Fitting a nanobody to a charged helical surface

This site asks a binder to cover hydrophobic side chains while satisfying the lysines, arginines and acids scattered among them. It is a mostly helical surface on a bacterial F420-non-reducing hydrogenase iron-sulfur subunit D domain-containing protein, and the binder was a nanobody of 116 residues.

Target sequence: MIKKYKPKITLFHCINAFDDCATLPVSPGGAFELKPVKMACSSMVKDVFLLRAFEAGADAVAIFVCPEGQCRYVEGNIRAKKRVNFVRNLLDEIGLGGRRLSLHNVEFGDIETAGRILQQVLSDINDMGPSPAK

Starting nanobody: QVQLQESGGGLVQAGGSLRLSCVASGRTFSTDVVVWFRQAPGKERKFVAAIEDGDTAYAESVKGRFTISRDNAKNTVHLQMNSLKPEDTAVYYCHSYDWDIEESYWGKGTQVTVSS

Backbone model:
């Protein structure tokens, strides 16, 4: 029996970023497994939450925050960028690769941009291979 | 000058317990993300556990056996290691990150050896 590998992507986003009745975009045919993590404000994500995601088996983690300058919390995007940079450096230090973690400014409800970004993340996983943390 | 110092390592039989400590001097690291790593001979450094504002993360291989905690009054982070296995044998390193100047600090490491 040939075992099929399905990339696992964990996505942190604000709780109201997408309609409850709409699913987050996935590739036709189930090219990857998406685990959304809804937060009151994804710009305030903690580094340990990102680390938990990788230890739970994520091949990549993405964070969708509001566009720069439009965040409800004035310093939220700056804080999120610093936290992402730190975890990216840790991933490099332990040989997982910092490219597995990315941060993106996405307008609430912009499903098309969200889908485009998730396809880019999938392409990066295909280049890097599955997370060796498993 | 900022220094991190690990202590509490040693030789222990499988099934036993050890408590590692990481003490910072030269600055308070109460708001830092503090991470424990380990490195076995001839292998890559691996993540063990992290603590940030009371929230924690654990490598799957240690989950349920190791507990990270922070004592801000003593500027110290602890790693309680229970149900130790020979594969836990490694040098354990403490790491902290200063958000204000974006600088990392590493300890020199403490050896943990778990015999069969």
């Amino acid at each position: 029996m040939i075992k099929k590998y399905k990339p696992k992507i964990t996505l942190f986003h604000c709780i109201n970023a997408f309609d409850d009745c709409a699913t987050l975009p996935v590739s036709p045919g189930g090219a990857f497994e998406l685990k959304p993590v809804k937060m009151a404000c994804s710009s305030m994500v903690k580094d340990v939450f990102l680390l938990r995601a990788f230890e739970a088996g994520a091949d990549a983690v993405a964070i969708f925050v509001c566009p720069e300058g439009q965040c409800r919390y004035v310093e939220g995007n700056i804080r999120a960028k610093k936290r992402v940079n730190f975890v990216r450096n840790l991933l490099d230090e332990i040989g997982l690769g910092g490219r597995r973690l990315s941060l993106h400014n996405v307008e609430f409800g912009d499903i098309e941009t969200a889908g485009r970004i998730l396809q880019q993340v999938l392409s990066d996983i295909n280049d890097m291979g599955p997370s060796p943390a498993k | 000058q900022v220094q991190l110092q690990e202590s509490g390592g040693g030789l222990v039989q499988a099934g036993g317990s050890l408590r590692l400590s990481c003490v910072a001097s030269g600055r308070t690291f109460s708001t830092d993300v503090v991470v424990w790593f380990r490195q076995a001979p001839g292998k890559e450094r691996k993540f063990v556990a992290a603590i940030e504002d009371g929230d924690t993360a654990y490598a799957e291989s240690v989950k349920g056996r190791f507990t990270i905690s922070r004592d801000n009054a003593k500027n110290t982070v602890h790693l309680q290691m229970n149900s130790l296995k020979p594969e836990d044998t490694a040098v354990y390193y403490c790491h902290s990150y200063d958000w204000d100047i974006e600088e990392s600090y590493w300890g020199k490491g403490t050896q943990v050896t778990v015999s069969s």

Every structure here was predicted, and every effect was computed from the modelled interface rather than measured. Numbering is sequential along each chain and follows no antibody scheme. Each step edited the incumbent, the best design up to that point.

The first step added I51→V and E102→R to the binder and was predicted to make binding much weaker. I51 in CDR2 had only grazed target V48, as had E102 in CDR3 with target K82, and the variant could not be placed reliably. An arginine near that lysine may have been repelled, but the pairing left the blame unassigned.

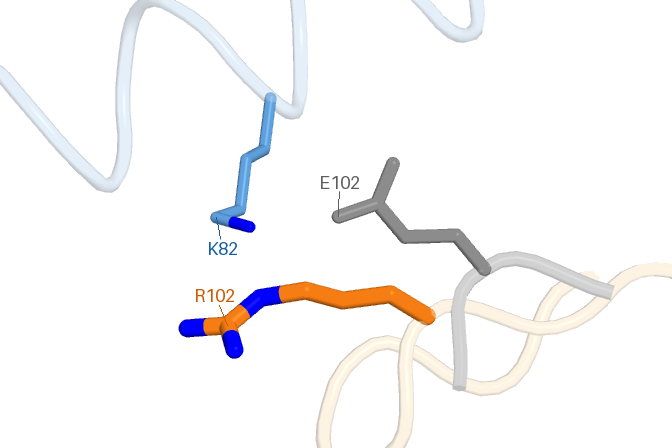
E102→R beside target K82, with the old side chain gray, the new one orange and the target blue. Dashes in these pictures mark polar contacts in a single prediction; the text counts only contacts that most of the models share.

For the A59→P variant, predicted affinity declined sharply. A59 in CDR2 had lain at the edge of contact with target E55, and the proline gave no dependable binding geometry. So marginal a contact hardly explained the loss, although proline removes a backbone NH and might have distorted the chain.

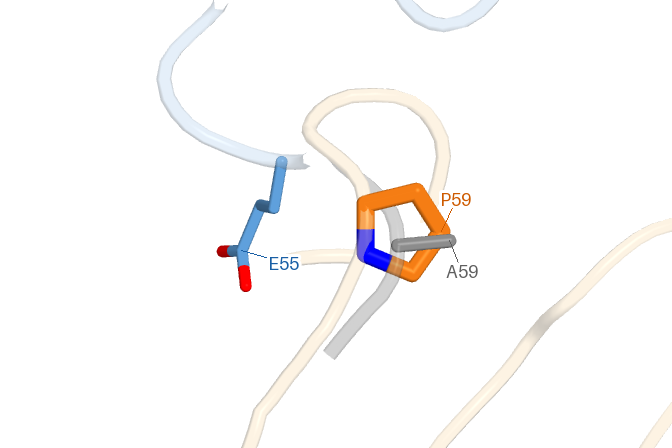
A59→P with target E55.

E102→Y seemed to hurt modelled binding badly. The glutamate had just reached target K82, and with tyrosine the complex was too uncertain to read. I inferred that a negative charge near this lysine was useful even without close packing.

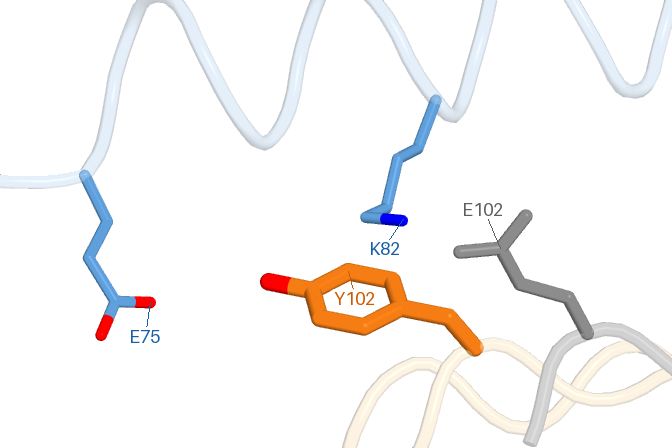
E102→Y with target E75 and K82.

In silico, the H95→T variant's affinity declined relative to the incumbent. H95 in CDR3 had rested against target F86, whereas threonine only brushed target L90, and binder D55 also lost its packing against target K46. A short, branched side chain probably could not replace one ring lying against another.

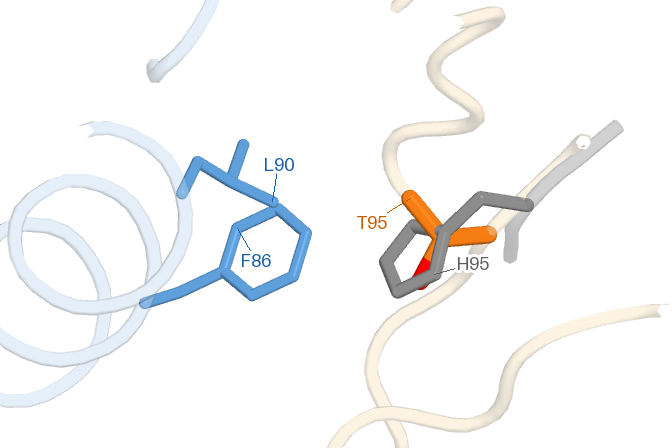
H95→T with target F86 and L90.

Following A50→K and D53→V, both in CDR2, the target was expected to be bound far less well. A50 had lightly touched target V48 and L51, and D53 had skimmed target K46. No trustworthy arrangement emerged for the variant. Either a long, charged side chain against hydrophobic residues or the loss of an acid near a lysine could have been responsible.

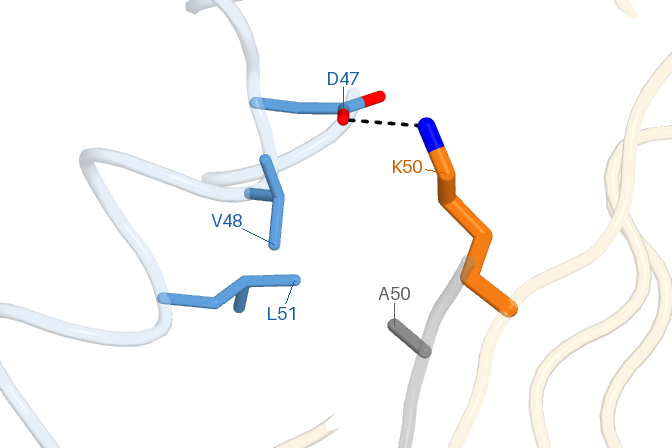
A50→K with target D47, V48 and L51.

I51→K with A57→W was a large loss for predicted binding. In CDR2, A57 had sat against target V48, which I51 scarcely reached, and the edited binder found no convincing placement. Tryptophan may have been too large, or lysine may have unsettled the loop, but the step did not separate them.

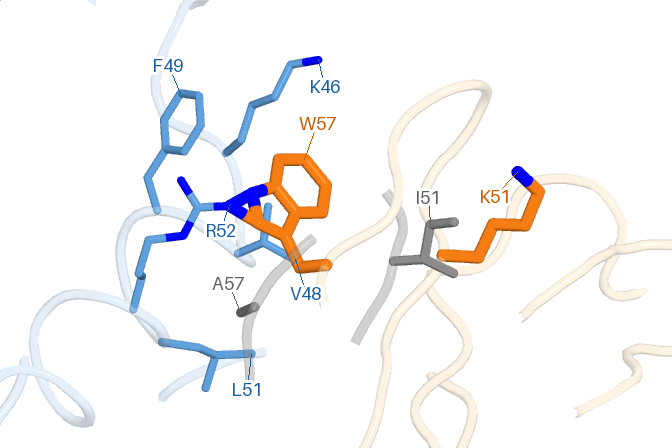
A57→W and I51→K with target K46, V48, F49, L51 and R52.

Adding I51→P and A59→Y was predicted to weaken binding greatly. The original residues had made only glancing contact with target V48 and E55, respectively, and the new complex was unreliable, so contacts explained little. The starting design remained the incumbent.

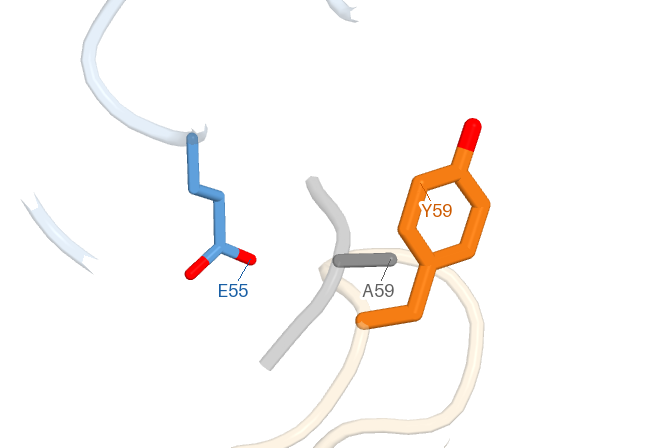
A59→Y with target E55.

For the variant with V33→T and W99→V, predicted affinity improved. In CDR1, threonine kept valine's contacts with target D47 and F86 and added a hydrogen bond to D47, offering a hydroxyl in nearly the same shape. In CDR3, V99 gave up tryptophan's contact with target F86 but stayed against K82 and R83.

Nearby, binder Y97 gained a hydrogen bond to the backbone of target K82, while binder D100 gained a salt bridge to target R79 and a backbone hydrogen bond to K82. Binder D55 lost its packing against target K46. Removing the bulky indole may have let CDR3 settle closer, though neither edit could be credited alone. Both were carried forward.

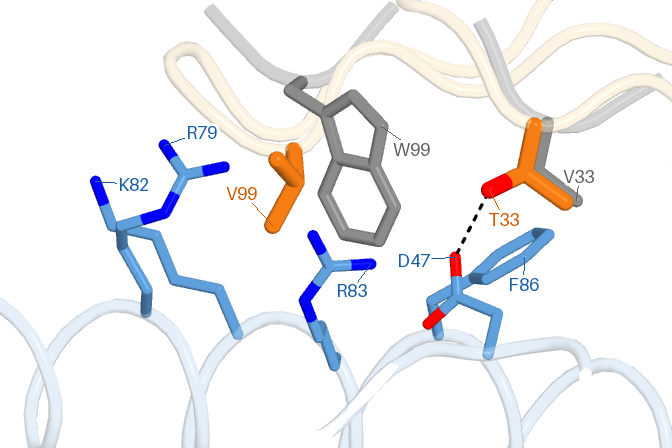
W99→V and V33→T with target D47, R79, K82, R83 and F86.

E102→D seemed to help modelled binding. In the incumbent, E102 now lay against target K82, and aspartate kept that contact. Binder V99 gained contact with target R79, while binder D100 lost its backbone hydrogen bond to K82. The same charge on a shorter side chain probably fitted this basic stretch better, and the variant became the incumbent.

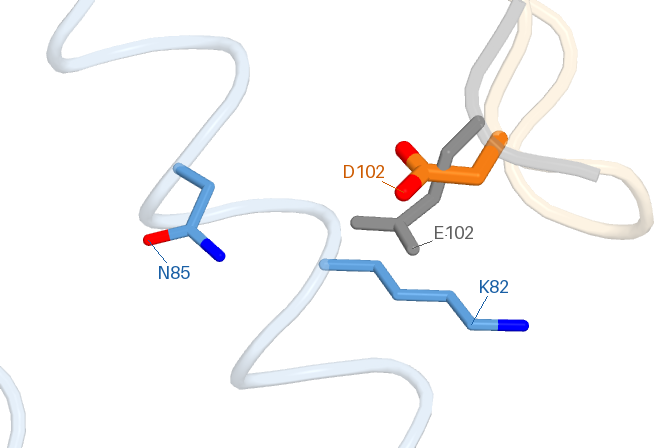
E102→D with target K82 and N85.

In silico, the D53→S variant's affinity was on par with the incumbent. D53 had by now formed a salt bridge with target K46, which serine hardly reached, and binder R45 lost its packing against target E93. The bridge seemed dispensable, perhaps because binder D55 also paired with K46. The edit was not kept.

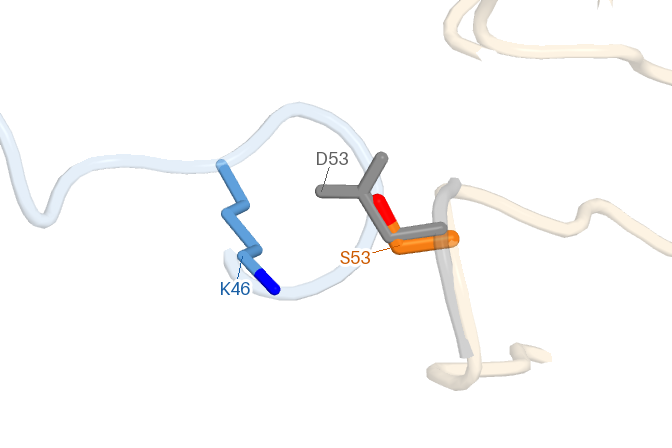
D53→S with target K46.

Following A50→F, the target was expected to be bound much more weakly. Where alanine had just met target V48 and L51, phenylalanine left no credible docking. Its hydrophobicity suited those neighbors, so size was the likelier problem.

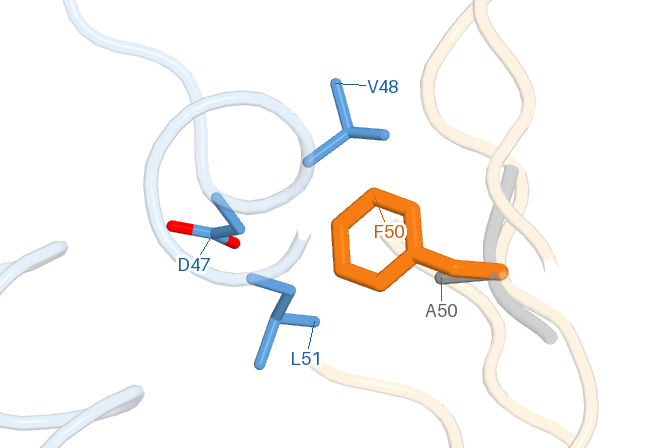
A50→F with target D47, V48 and L51.

A50→I was a large loss for computed binding. Isoleucine did press against target V48 and L51, which alanine had only grazed. Binder D55 also gained contacts with target V48 and R52, and binder K63 a salt bridge to target E55. However, the binder's framework residues F37, R45 and F47 lost packing against target I94, E93 and E55, respectively. Extra bulk at position 50 apparently levered the framework away, a reading consistent with the lysine and phenylalanine variants.

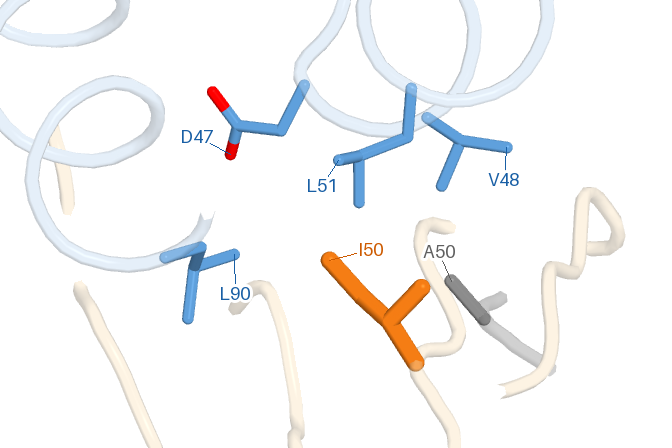
A50→I with target D47, V48, L51 and L90.

Adding E52→S was predicted to leave binding about the same. E52 in CDR2 had contacted target K46, D47 and V48, hydrogen-bonded to the backbone of the latter two, and formed a salt bridge with R83. Serine offered only V48 packing and a backbone hydrogen bond to K46, and binder D55 lost its bridge to target R52. The glutamate had also sat close to the negative charge of target D47, so relief from repulsion may have offset these losses. The incumbent kept E52.

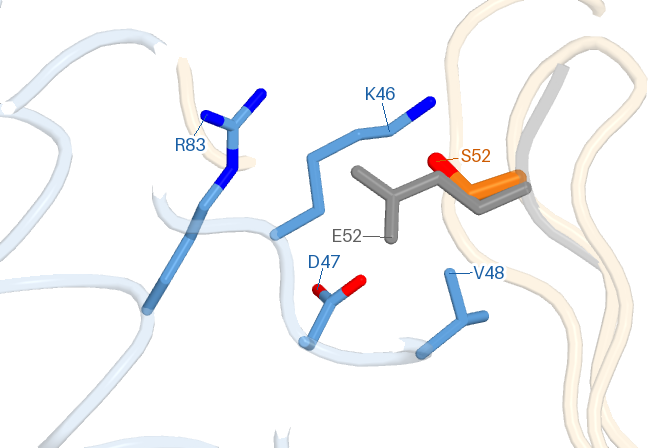
E52→S with target K46, D47, V48 and R83.

For the variant with A59→K and D102→Y, predicted affinity fell steeply. Lysine made fuller contact with target E55 than alanine had, and tyrosine, like aspartate, lay against target K82. Binder A57 gained contact with target V48, but binder R45 lost both packing and its salt bridge with target E93, and binder D55 lost its bridge to target R52. Those ion pairs and the acid at 102 may have outweighed the new packing, though neither edit was isolated.

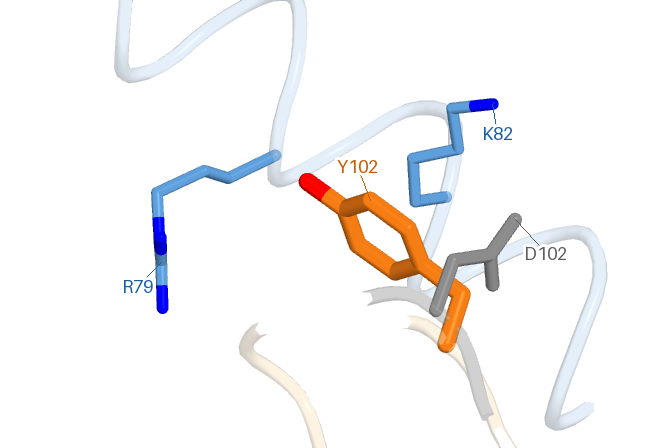
D102→Y with target R79 and K82.

T33→Y with A59→F seemed to hurt modelled binding severely. T33 had touched and hydrogen-bonded to target D47, while A59 had only skirted target E55. The variant's position on the target was unresolved, so crowding by either ring remained a guess.

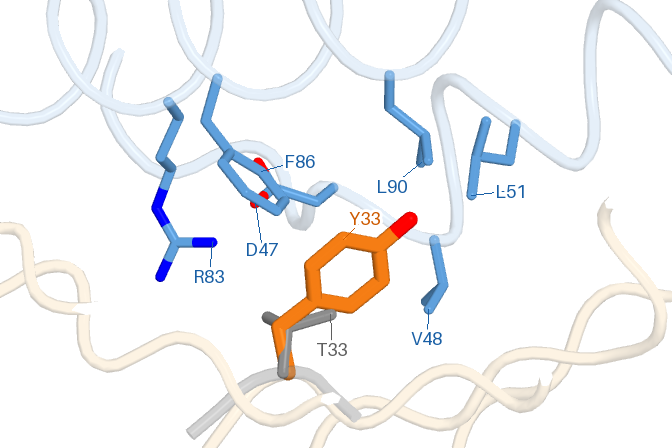
T33→Y with target D47, V48, L51, R83, F86 and L90.

In silico, the V99→A variant's affinity dropped far below the incumbent's. Valine had nestled against target R79, K82 and R83, whereas alanine made only faint contact with the latter two. Binder D102 also lost packing against target K82, and binder R45 against target E93. Lysine and arginine have nonpolar stems, and alanine was probably too small to cover them as valine or tryptophan had.

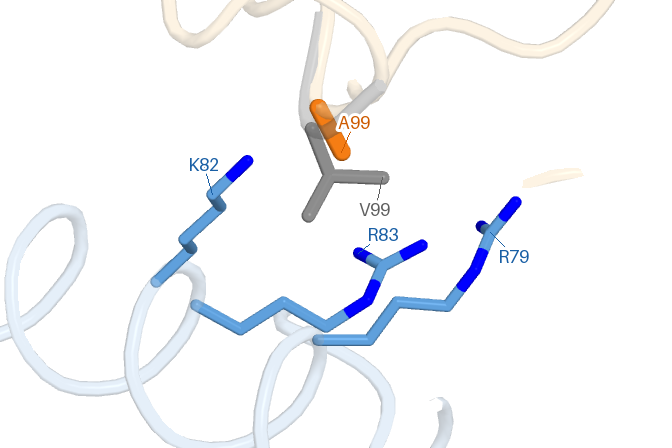
V99→A with target R79, K82 and R83.

The best design overall carried V33→T, W99→V and E102→D. It was predicted to bind far better than the start, with a confidently modelled interface.

Final nanobody: QVQLQESGGGLVQAGGSLRLSCVASGRTFSTDTVVWFRQAPGKERKFVAAIEDGDTAYAESVKGRFTISRDNAKNTVHLQMNSLKPEDTAVYYCHSYDVDIDESYWGKGTQVTVSS

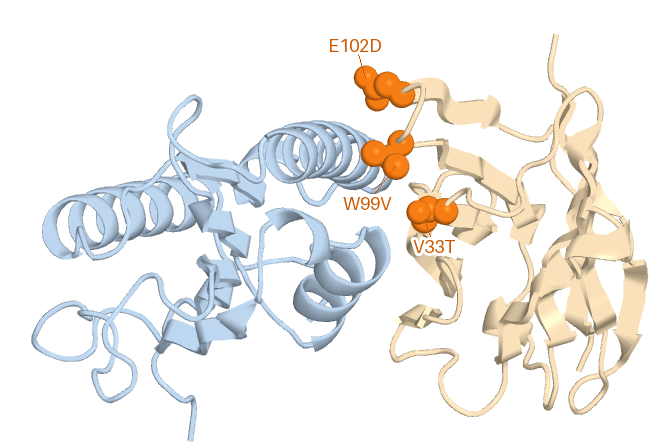
The whole final complex, with the target pale blue, the binder pale orange and the side chains that differ from the start as orange spheres.

The predictions favored a binder whose CDR3 met the target's basic R79, K82 and R83 with compact packing and acids: valine at 99, D100 bridging to R79, and aspartate at 102. Target F86 was best served by a ring at binder position 95, alongside Y97. Threonine at 33 supplied a hydrogen bond to target D47, although its benefit was seen only together with V99. The binder's F37, R45, F47 and W106 held the framework against target L90, I94, E93 and E55, while binder D55 paired with target K46 and R52. None of those five was edited directly.

In CDR2, the predictions favored keeping alanine at 50 and tolerated serine at 52 or 53. They argued against bulk at 50, proline at 59, shrinking 95 to threonine or 99 to alanine, and giving up the acid at 102. Edits at 51 and 57, larger residues at 59 and tyrosine at 33 also fared poorly, but only in pairs, so the case for avoiding them was less certain.